# Designing a minibinder against MsrA

A tryptophan sits among several tyrosines in this binding site on peptide methionine sulfoxide reductase MsrA from Eubacteriales, an enzyme that repairs oxidized methionine. None of the 90-residue binders below has been made or assayed; their structures and outcomes are all computed.

Target sequence: METIYFAGGCFWGMEHLYRQLPGVAEVTPGYANGDCPEHAHYAAVCTGVTGFRETVQVVYDPAVVPLEHLLFAFFAVIDPETPNRQGMDFGTQYQTGVYWTSPEQEAVVRRMFDIEAAALDCFEVESGPLLSFYPAEEPHQRYLEKHPGGYCHISLSKISALSQCPVPVYDRPAKVILREYLERTQRADR

Starting binder: QNISEEELFNELDKIREEVRKVVEENPDISVEEVAEILLGYYEELKEKYDLNYAERLIFFKRSGGLLKQLYPDDPKVQEQIERLRKYILQ

Folding the sequences together gives this model.
């Protein structure tokens, strides 16, 4: 099992996304890479001055799901051009990022970032090592399981598609790959 | 008075169930009317508790999610979610 950290906006939706992917063993919403442990709670993080990002800790089996697929899902759902915002969620806690735990993960992340950034005029997704992570309060854990139909900043149909999409050759932006997959699948279902 | 996160989620669950009953009993009720009902509950909660920004953000997210769940295909749903955001967070 390996562990990596994704900040992709509201961690309720990000948790739901990664829990649907085959080969993901555990997902824990929390706060990553902020100023100090005393500020690692929802109210302080929502002030926007702590540096903490809403983040999901993802434990996965690399023999079942390669890191490239986890990054494909990430880039399929986030807006890579907006700092400190995802959808209707505004604040520094919603800054997007990927935080690695090994040099092997770093190499994959940098390669995928190069692919995604090359297609854009601006690229605001941060990356770096995980420096700190604190699990969020219990009401935030498994939120969409506890509250079906609750707030999710990600389209549920996109999450379903990503859970079923084969691991692609990741040589162009993830949203392009996903769109091509969906178009092919729609034609087959006609 | 302050509200704990657990108490807040419990209150929001009650509000969700009450709104769902209203929509079930009145299937022609509009997304605009349900948004108005949700803002009424927000005002009631705000009168009882001193809600901080984080608590208001949770209320907004729960309310917006409920509107989307109840009216997934209504073209006005995004407009009403933005109405909730402005009222609750501004």

Substitutions are always in the binder, and target residues are identified as such. Each mutant is built from, and compared with, the best design so far.

## 1. Y53M+K61L

Problem: How do two hydrophobic replacements in helix 3 fare?

Solution: They bring a large predicted loss. K61 originally lies against target W12 and Y151 and hydrogen-bonds to target Y94, while Y53 grazes target C46. Leucine cannot form that bond, a possible cause, but the mutant cannot be placed reliably on the target.

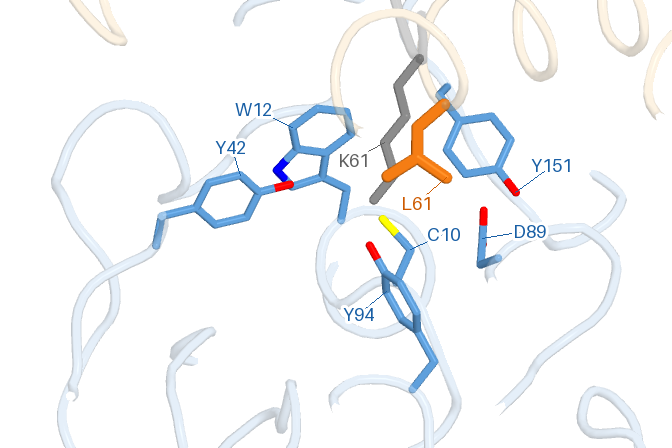
K61L near target W12, Y94 and Y151, with the old side chain gray, the new one orange and target residues blue. Here and below, any dashes link polar atoms that lie close in one sampled model; the text counts only contacts that most of the models share.

## 2. E6V+R16W

Problem: What follows from removing two charges in helix 1?

Solution: Predicted binding hardly changes. W16 loses arginine's hydrogen bond to the target P148 backbone, and V6 brushes target P139. New contacts, including a hydrogen bond from R62 to target H147, may compensate.

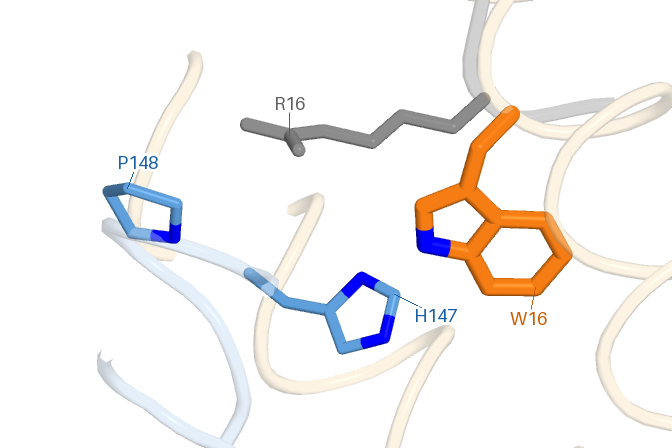
R16W beside target H147 and P148.

## 3. L12G+S63A

Problem: What do smaller residues in helices 1 and 3 do?

Solution: They give a large predicted gain, and both are carried forward. Neither position holds a target contact before or after. Elsewhere, E5, D13 and L57 settle against target P139, H147 and C46, respectively, while Q69 stops resting on target G149. The helices may seat differently, though neither substitution can be credited alone.

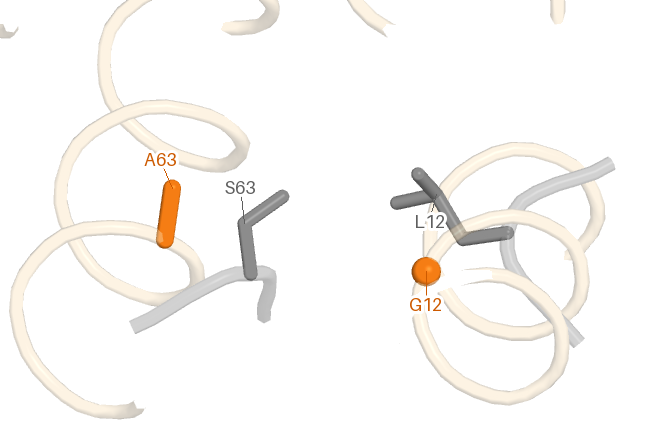
L12G+S63A, with no target residue close enough to draw.

## 4. D13S+R16Y

Problem: Can hydroxyl-bearing side chains replace two charged ones in helix 1?

Solution: The pair is expected to hurt greatly. D13's hydrogen bond to target H147 dwindles to a faint touch, and Y16 loses arginine's contacts with target P148 and G149. Since R16W is tolerated in mutant 2, serine's shorter reach and missing charge are plausible causes.

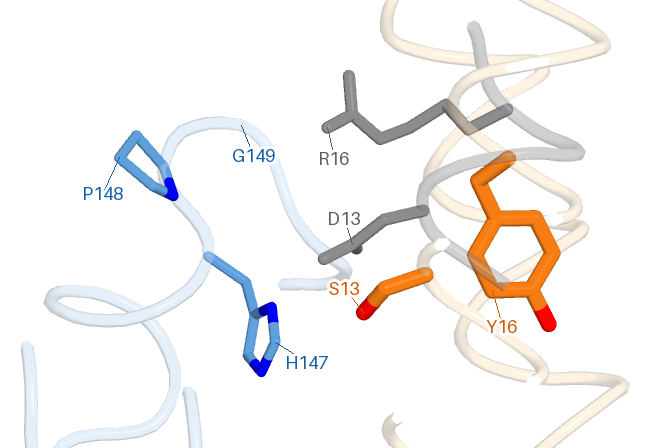
D13S+R16Y near target H147, P148 and G149.

## 5. R16M+Y53G

Problem: How does methionine in helix 1 combine with glycine in helix 3?

Solution: The mutant underperforms badly in silico. Position 16 lets go of target P148 and G149, position 53 leaves target C46, and E5 loses its hydrogen bond to target H140. Weakening separate patches together may be costly, and glycine may also loosen the helix.

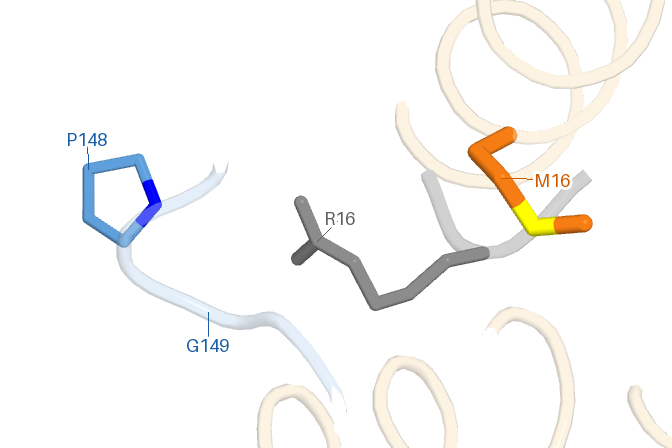
R16M beside target P148 and G149.

## 6. G64M+G65L

Problem: What happens when adjacent glycines in helix 3 gain bulk?

Solution: Binding is predicted to be much worse. M64 still only skims target M88, while L65 turns faint contacts with target M88 and Y151 into closer packing. However, F60 leaves target M88 and Q69 loses its hydrogen bond to the target G149 backbone, suggesting that the bulk displaces neighbours.

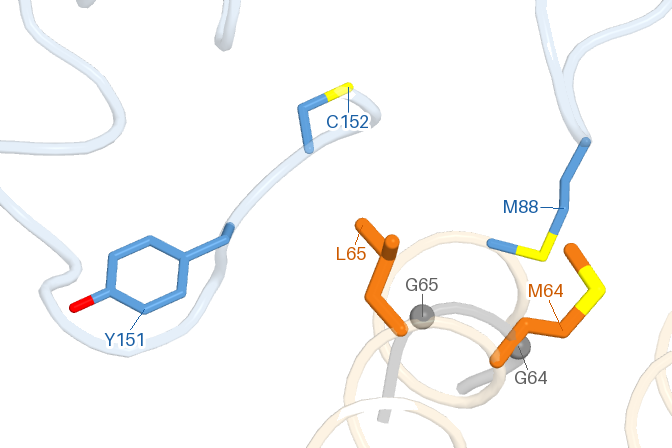
G64M+G65L near target M88, Y151 and C152.

## 7. E5Q+F9W

Problem: How does helix 1 respond to an amide and a larger ring?

Solution: The result is a predicted loss. Q5 removes a like-charge pairing with target E137 but gives up the hydrogen bond to target H140. W9 keeps phenylalanine's contacts with target W12, P139 and Y143, but not H140 and H147. D13 and R16 also lose hydrogen bonds, perhaps because tryptophan shifts the helix.

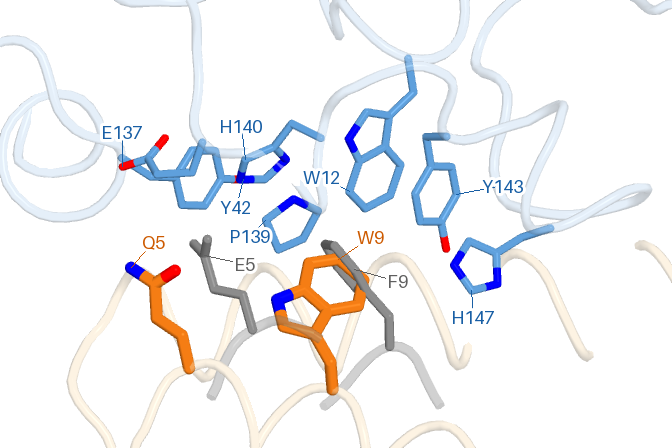
E5Q+F9W among target W12, E137, P139, H140, Y143 and H147.

## 8. G65I+Q69H

Problem: What do isoleucine and histidine bring to helix 3?

Solution: The prediction stays level. I65 fits against target Y151 and C152, and H69 hydrogen-bonds to target Y151 instead of G149. Meanwhile, F60 leaves target M88 and K61 leaves target Y151. Position 65 can apparently accept bulk, which casts suspicion on G64M in mutant 6.

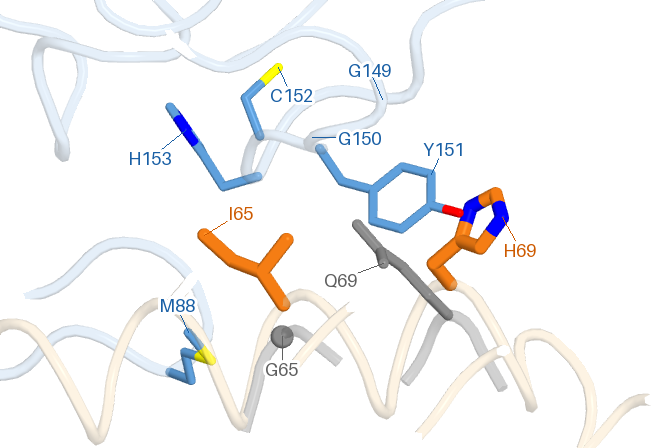
G65I+Q69H near target M88, G149, Y151 and C152.

## 9. A54S+R62M

Problem: What if helix 3 gains a hydroxyl and sheds a charge?

Solution: This is expected to help, and both substitutions join the best design so far. S54 retains alanine's contacts with target Y42, A43 and C46, while M62 gives up arginine's hydrogen bond and packing with target Y143. E6 now meets target P139 and R16 bonds to the target G149 backbone, so helix 1 may sit more favorably.

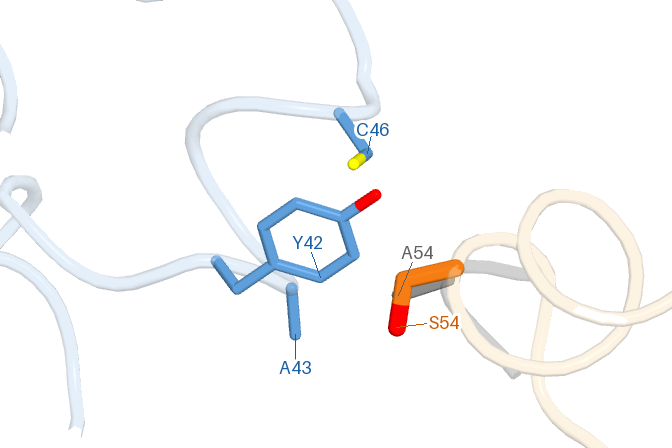
A54S against target Y42, A43 and C46.

## 10. E6D+R20L

Problem: Do a shorter acid and a leucine in helix 1 matter?

Solution: The computed effect is negligible. D6 rests on target P139 as glutamate does, and neither residue at position 20 engages the target consistently.

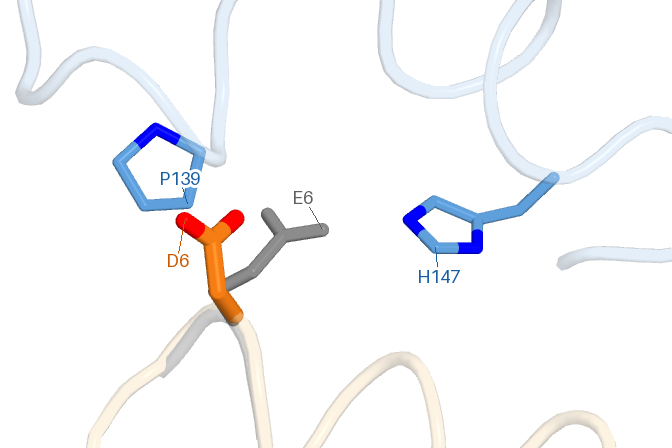
E6D near target P139 and H147.

## 11. E5D+K61E

Problem: What comes of shortening residue 5 and reversing the charge at 61?

Solution: The mutant is predicted to bind about equally well. D5 keeps the hydrogen bond to target H140. E61 leaves target W12 and approaches the like-charged target D89, yet still bonds to target Y94. Together with mutant 1, this suggests that hydrogen bonding matters more here than charge.

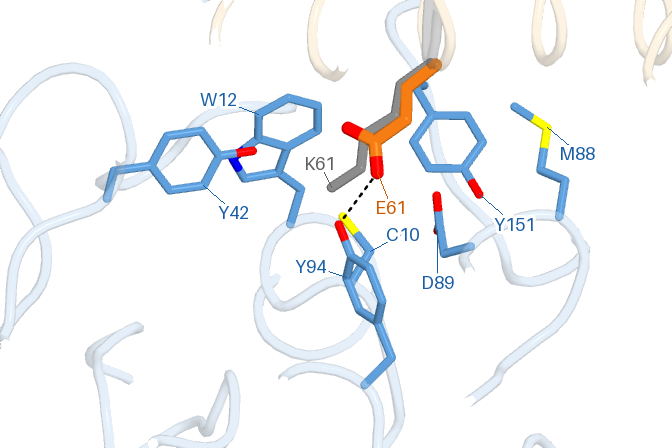
K61E among target W12, M88, D89, Y94 and Y151.

## 12. N2S+S54A

Problem: What does restoring A54 alongside a loop substitution do?

Solution: It is neutral in silico. Residue 2 stays clear of the target, and alanine, like serine, nestles against target Y42, A43 and C46. The hydroxyl seems dispensable, pointing tentatively to R62M in mutant 9.

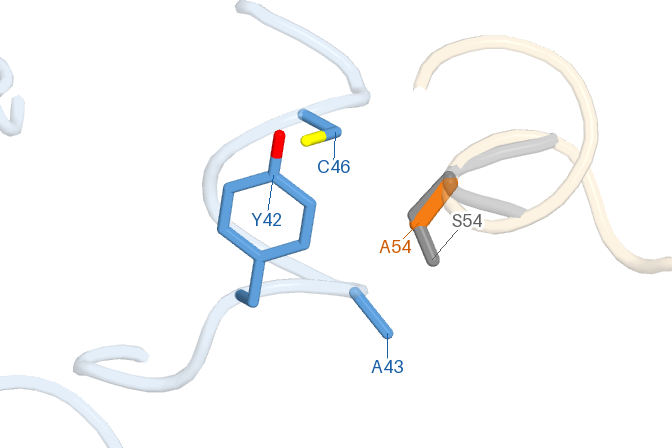
S54A against target Y42, A43 and C46.

## 13. F9L+L57M

Problem: How do hydrophobic swaps in helices 1 and 3 compare?

Solution: Neither gain nor loss is predicted. L9 keeps phenylalanine's partners except target H140, so an aromatic ring appears optional. M57 trades leucine's firm contact with target C46 for light touches on target C46, F90, Q93 and Y94.

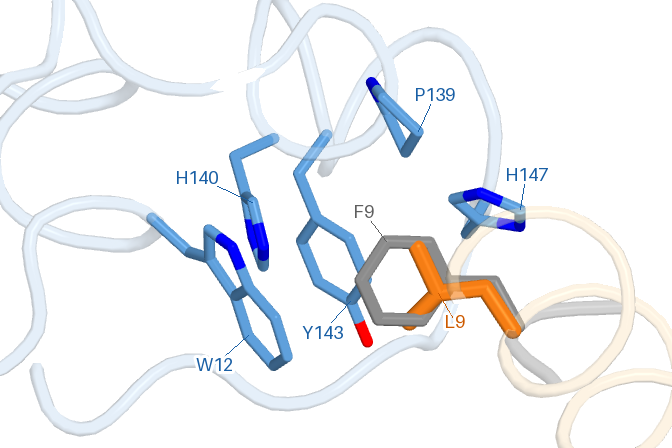
F9L among target W12, P139, H140, Y143 and H147.

## 14. N10T+F60L

Problem: What is the effect of threonine in helix 1 and leucine in helix 3?

Solution: Modelled binding holds steady. Both inherit the old contacts, with T10 grazing target H147 and L60 leaning on target M88.

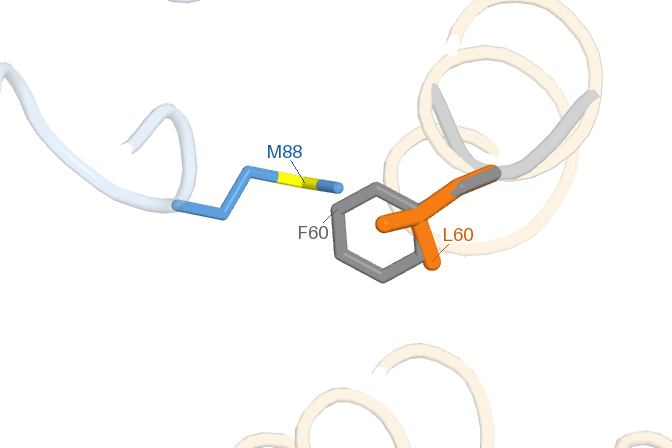
F60L beside target M88.

## 15. G12I+S54A

Problem: What if position 12 regains bulk while 54 returns to alanine?

Solution: Little change is predicted. Residue 12 remains off the interface, and A54 keeps serine's partners. Glycine therefore seems unnecessary, hinting at S63A as the contributor in mutant 3 without isolating it.

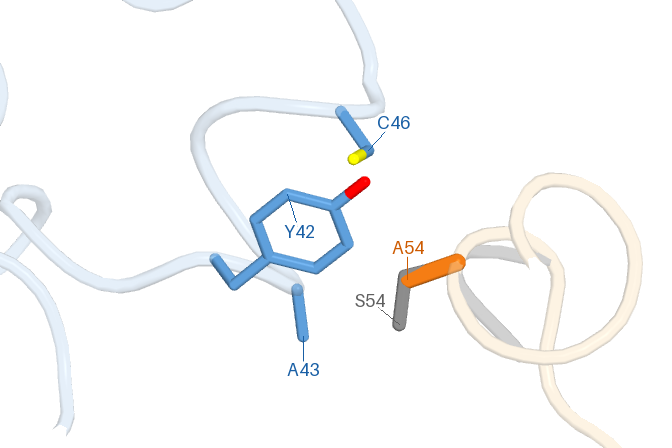
S54A near target Y42, A43 and C46.

## 16. E5I+Y53R

Problem: How does removing a charge at 5 and adding one at 53 play out?

Solution: The mutant roughly matches the best design so far in silico. I5 lies against target E137 and P139 without glutamate's bond to target H140, and R53 touches target C46 more lightly than tyrosine. The contacts do not explain this tolerance.

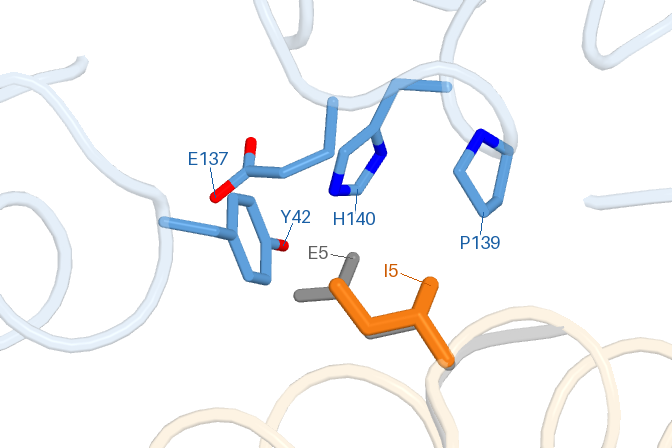
E5I near target Y42, E137, P139 and H140.

## 17. L57A+I58V

Problem: What does trimming two neighbours in helix 3 do?

Solution: It makes little predicted difference. A57 no longer reaches target C46, but V58 keeps target Y42 and adds target W12, possibly offsetting the loss.

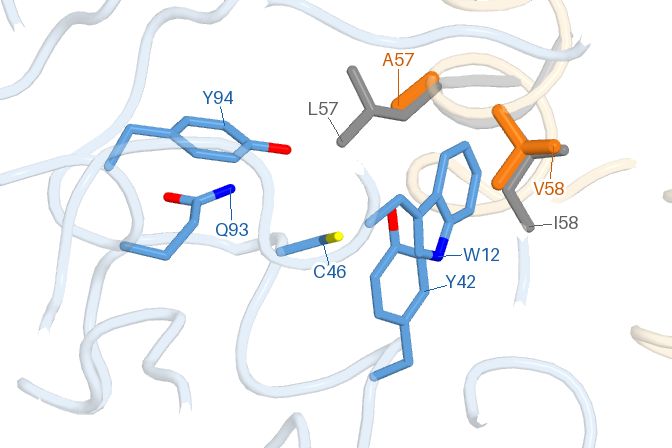
L57A+I58V near target W12, Y42 and C46.

## 18. F9L+R85Y

Problem: How does leucine in helix 1 pair with tyrosine in helix 4?

Solution: Expected binding is essentially unchanged. L9 again loses only target H140. Y85 stays against target F90 without arginine's hydrogen bond to the target M88 backbone, suggesting that bond is dispensable.

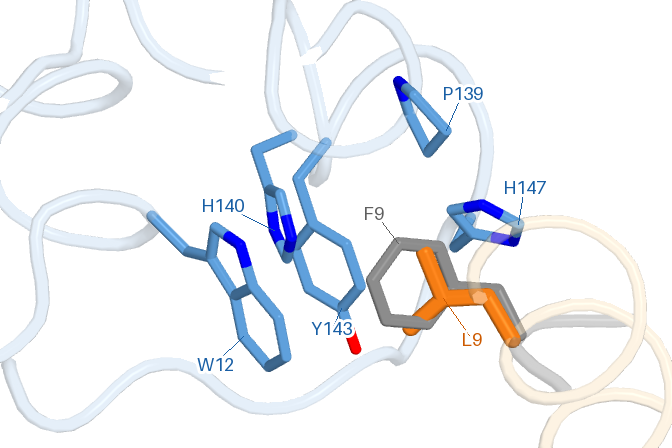
F9L beside target W12, P139, H140, Y143 and H147.

## The overall best design

Mutant 9, carrying L12G+A54S+R62M+S63A, is predicted to bind far better than the start, with a confidently modelled interface.

Final binder: QNISEEELFNEGDKIREEVRKVVEENPDISVEEVAEILLGYYEELKEKYDLNYSERLIFFKMAGGLLKQLYPDDPKVQEQIERLRKYILQ

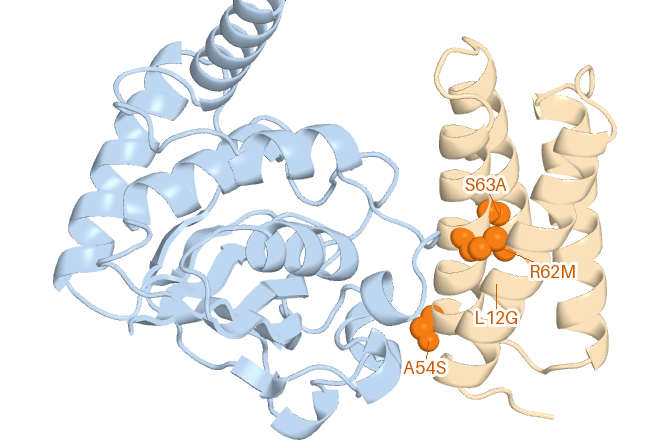
The final complex, with the target pale blue, the binder pale orange and side chains that differ from the start as orange spheres.

## What this target wants

On helix 1, the predictions favor phenylalanine or leucine at 9, against target W12, P139 and Y143, and aspartate at 13, bonded to target H147. R16 reaches the backbone of the same target loop and is safest retained, although one replacement is tolerated. Position 5 accepts either acid or isoleucine.

On helix 3, they favor alanine or serine at 54, against target Y42, A43 and C46, and a side chain at 61 that can hydrogen-bond to target Y94. Hydrophobic F60 and, from helix 4, I81 cover target M88, while arginine or tyrosine at 85 covers target F90. M62 and A63 accompany the predicted gains despite making no lasting target contact.

The predictions caution against tryptophan at 9, serine at 13, glycine at 53, leucine at 61 and bulk at both 64 and 65. Each warning comes from paired substitutions, so individual blame remains an inference.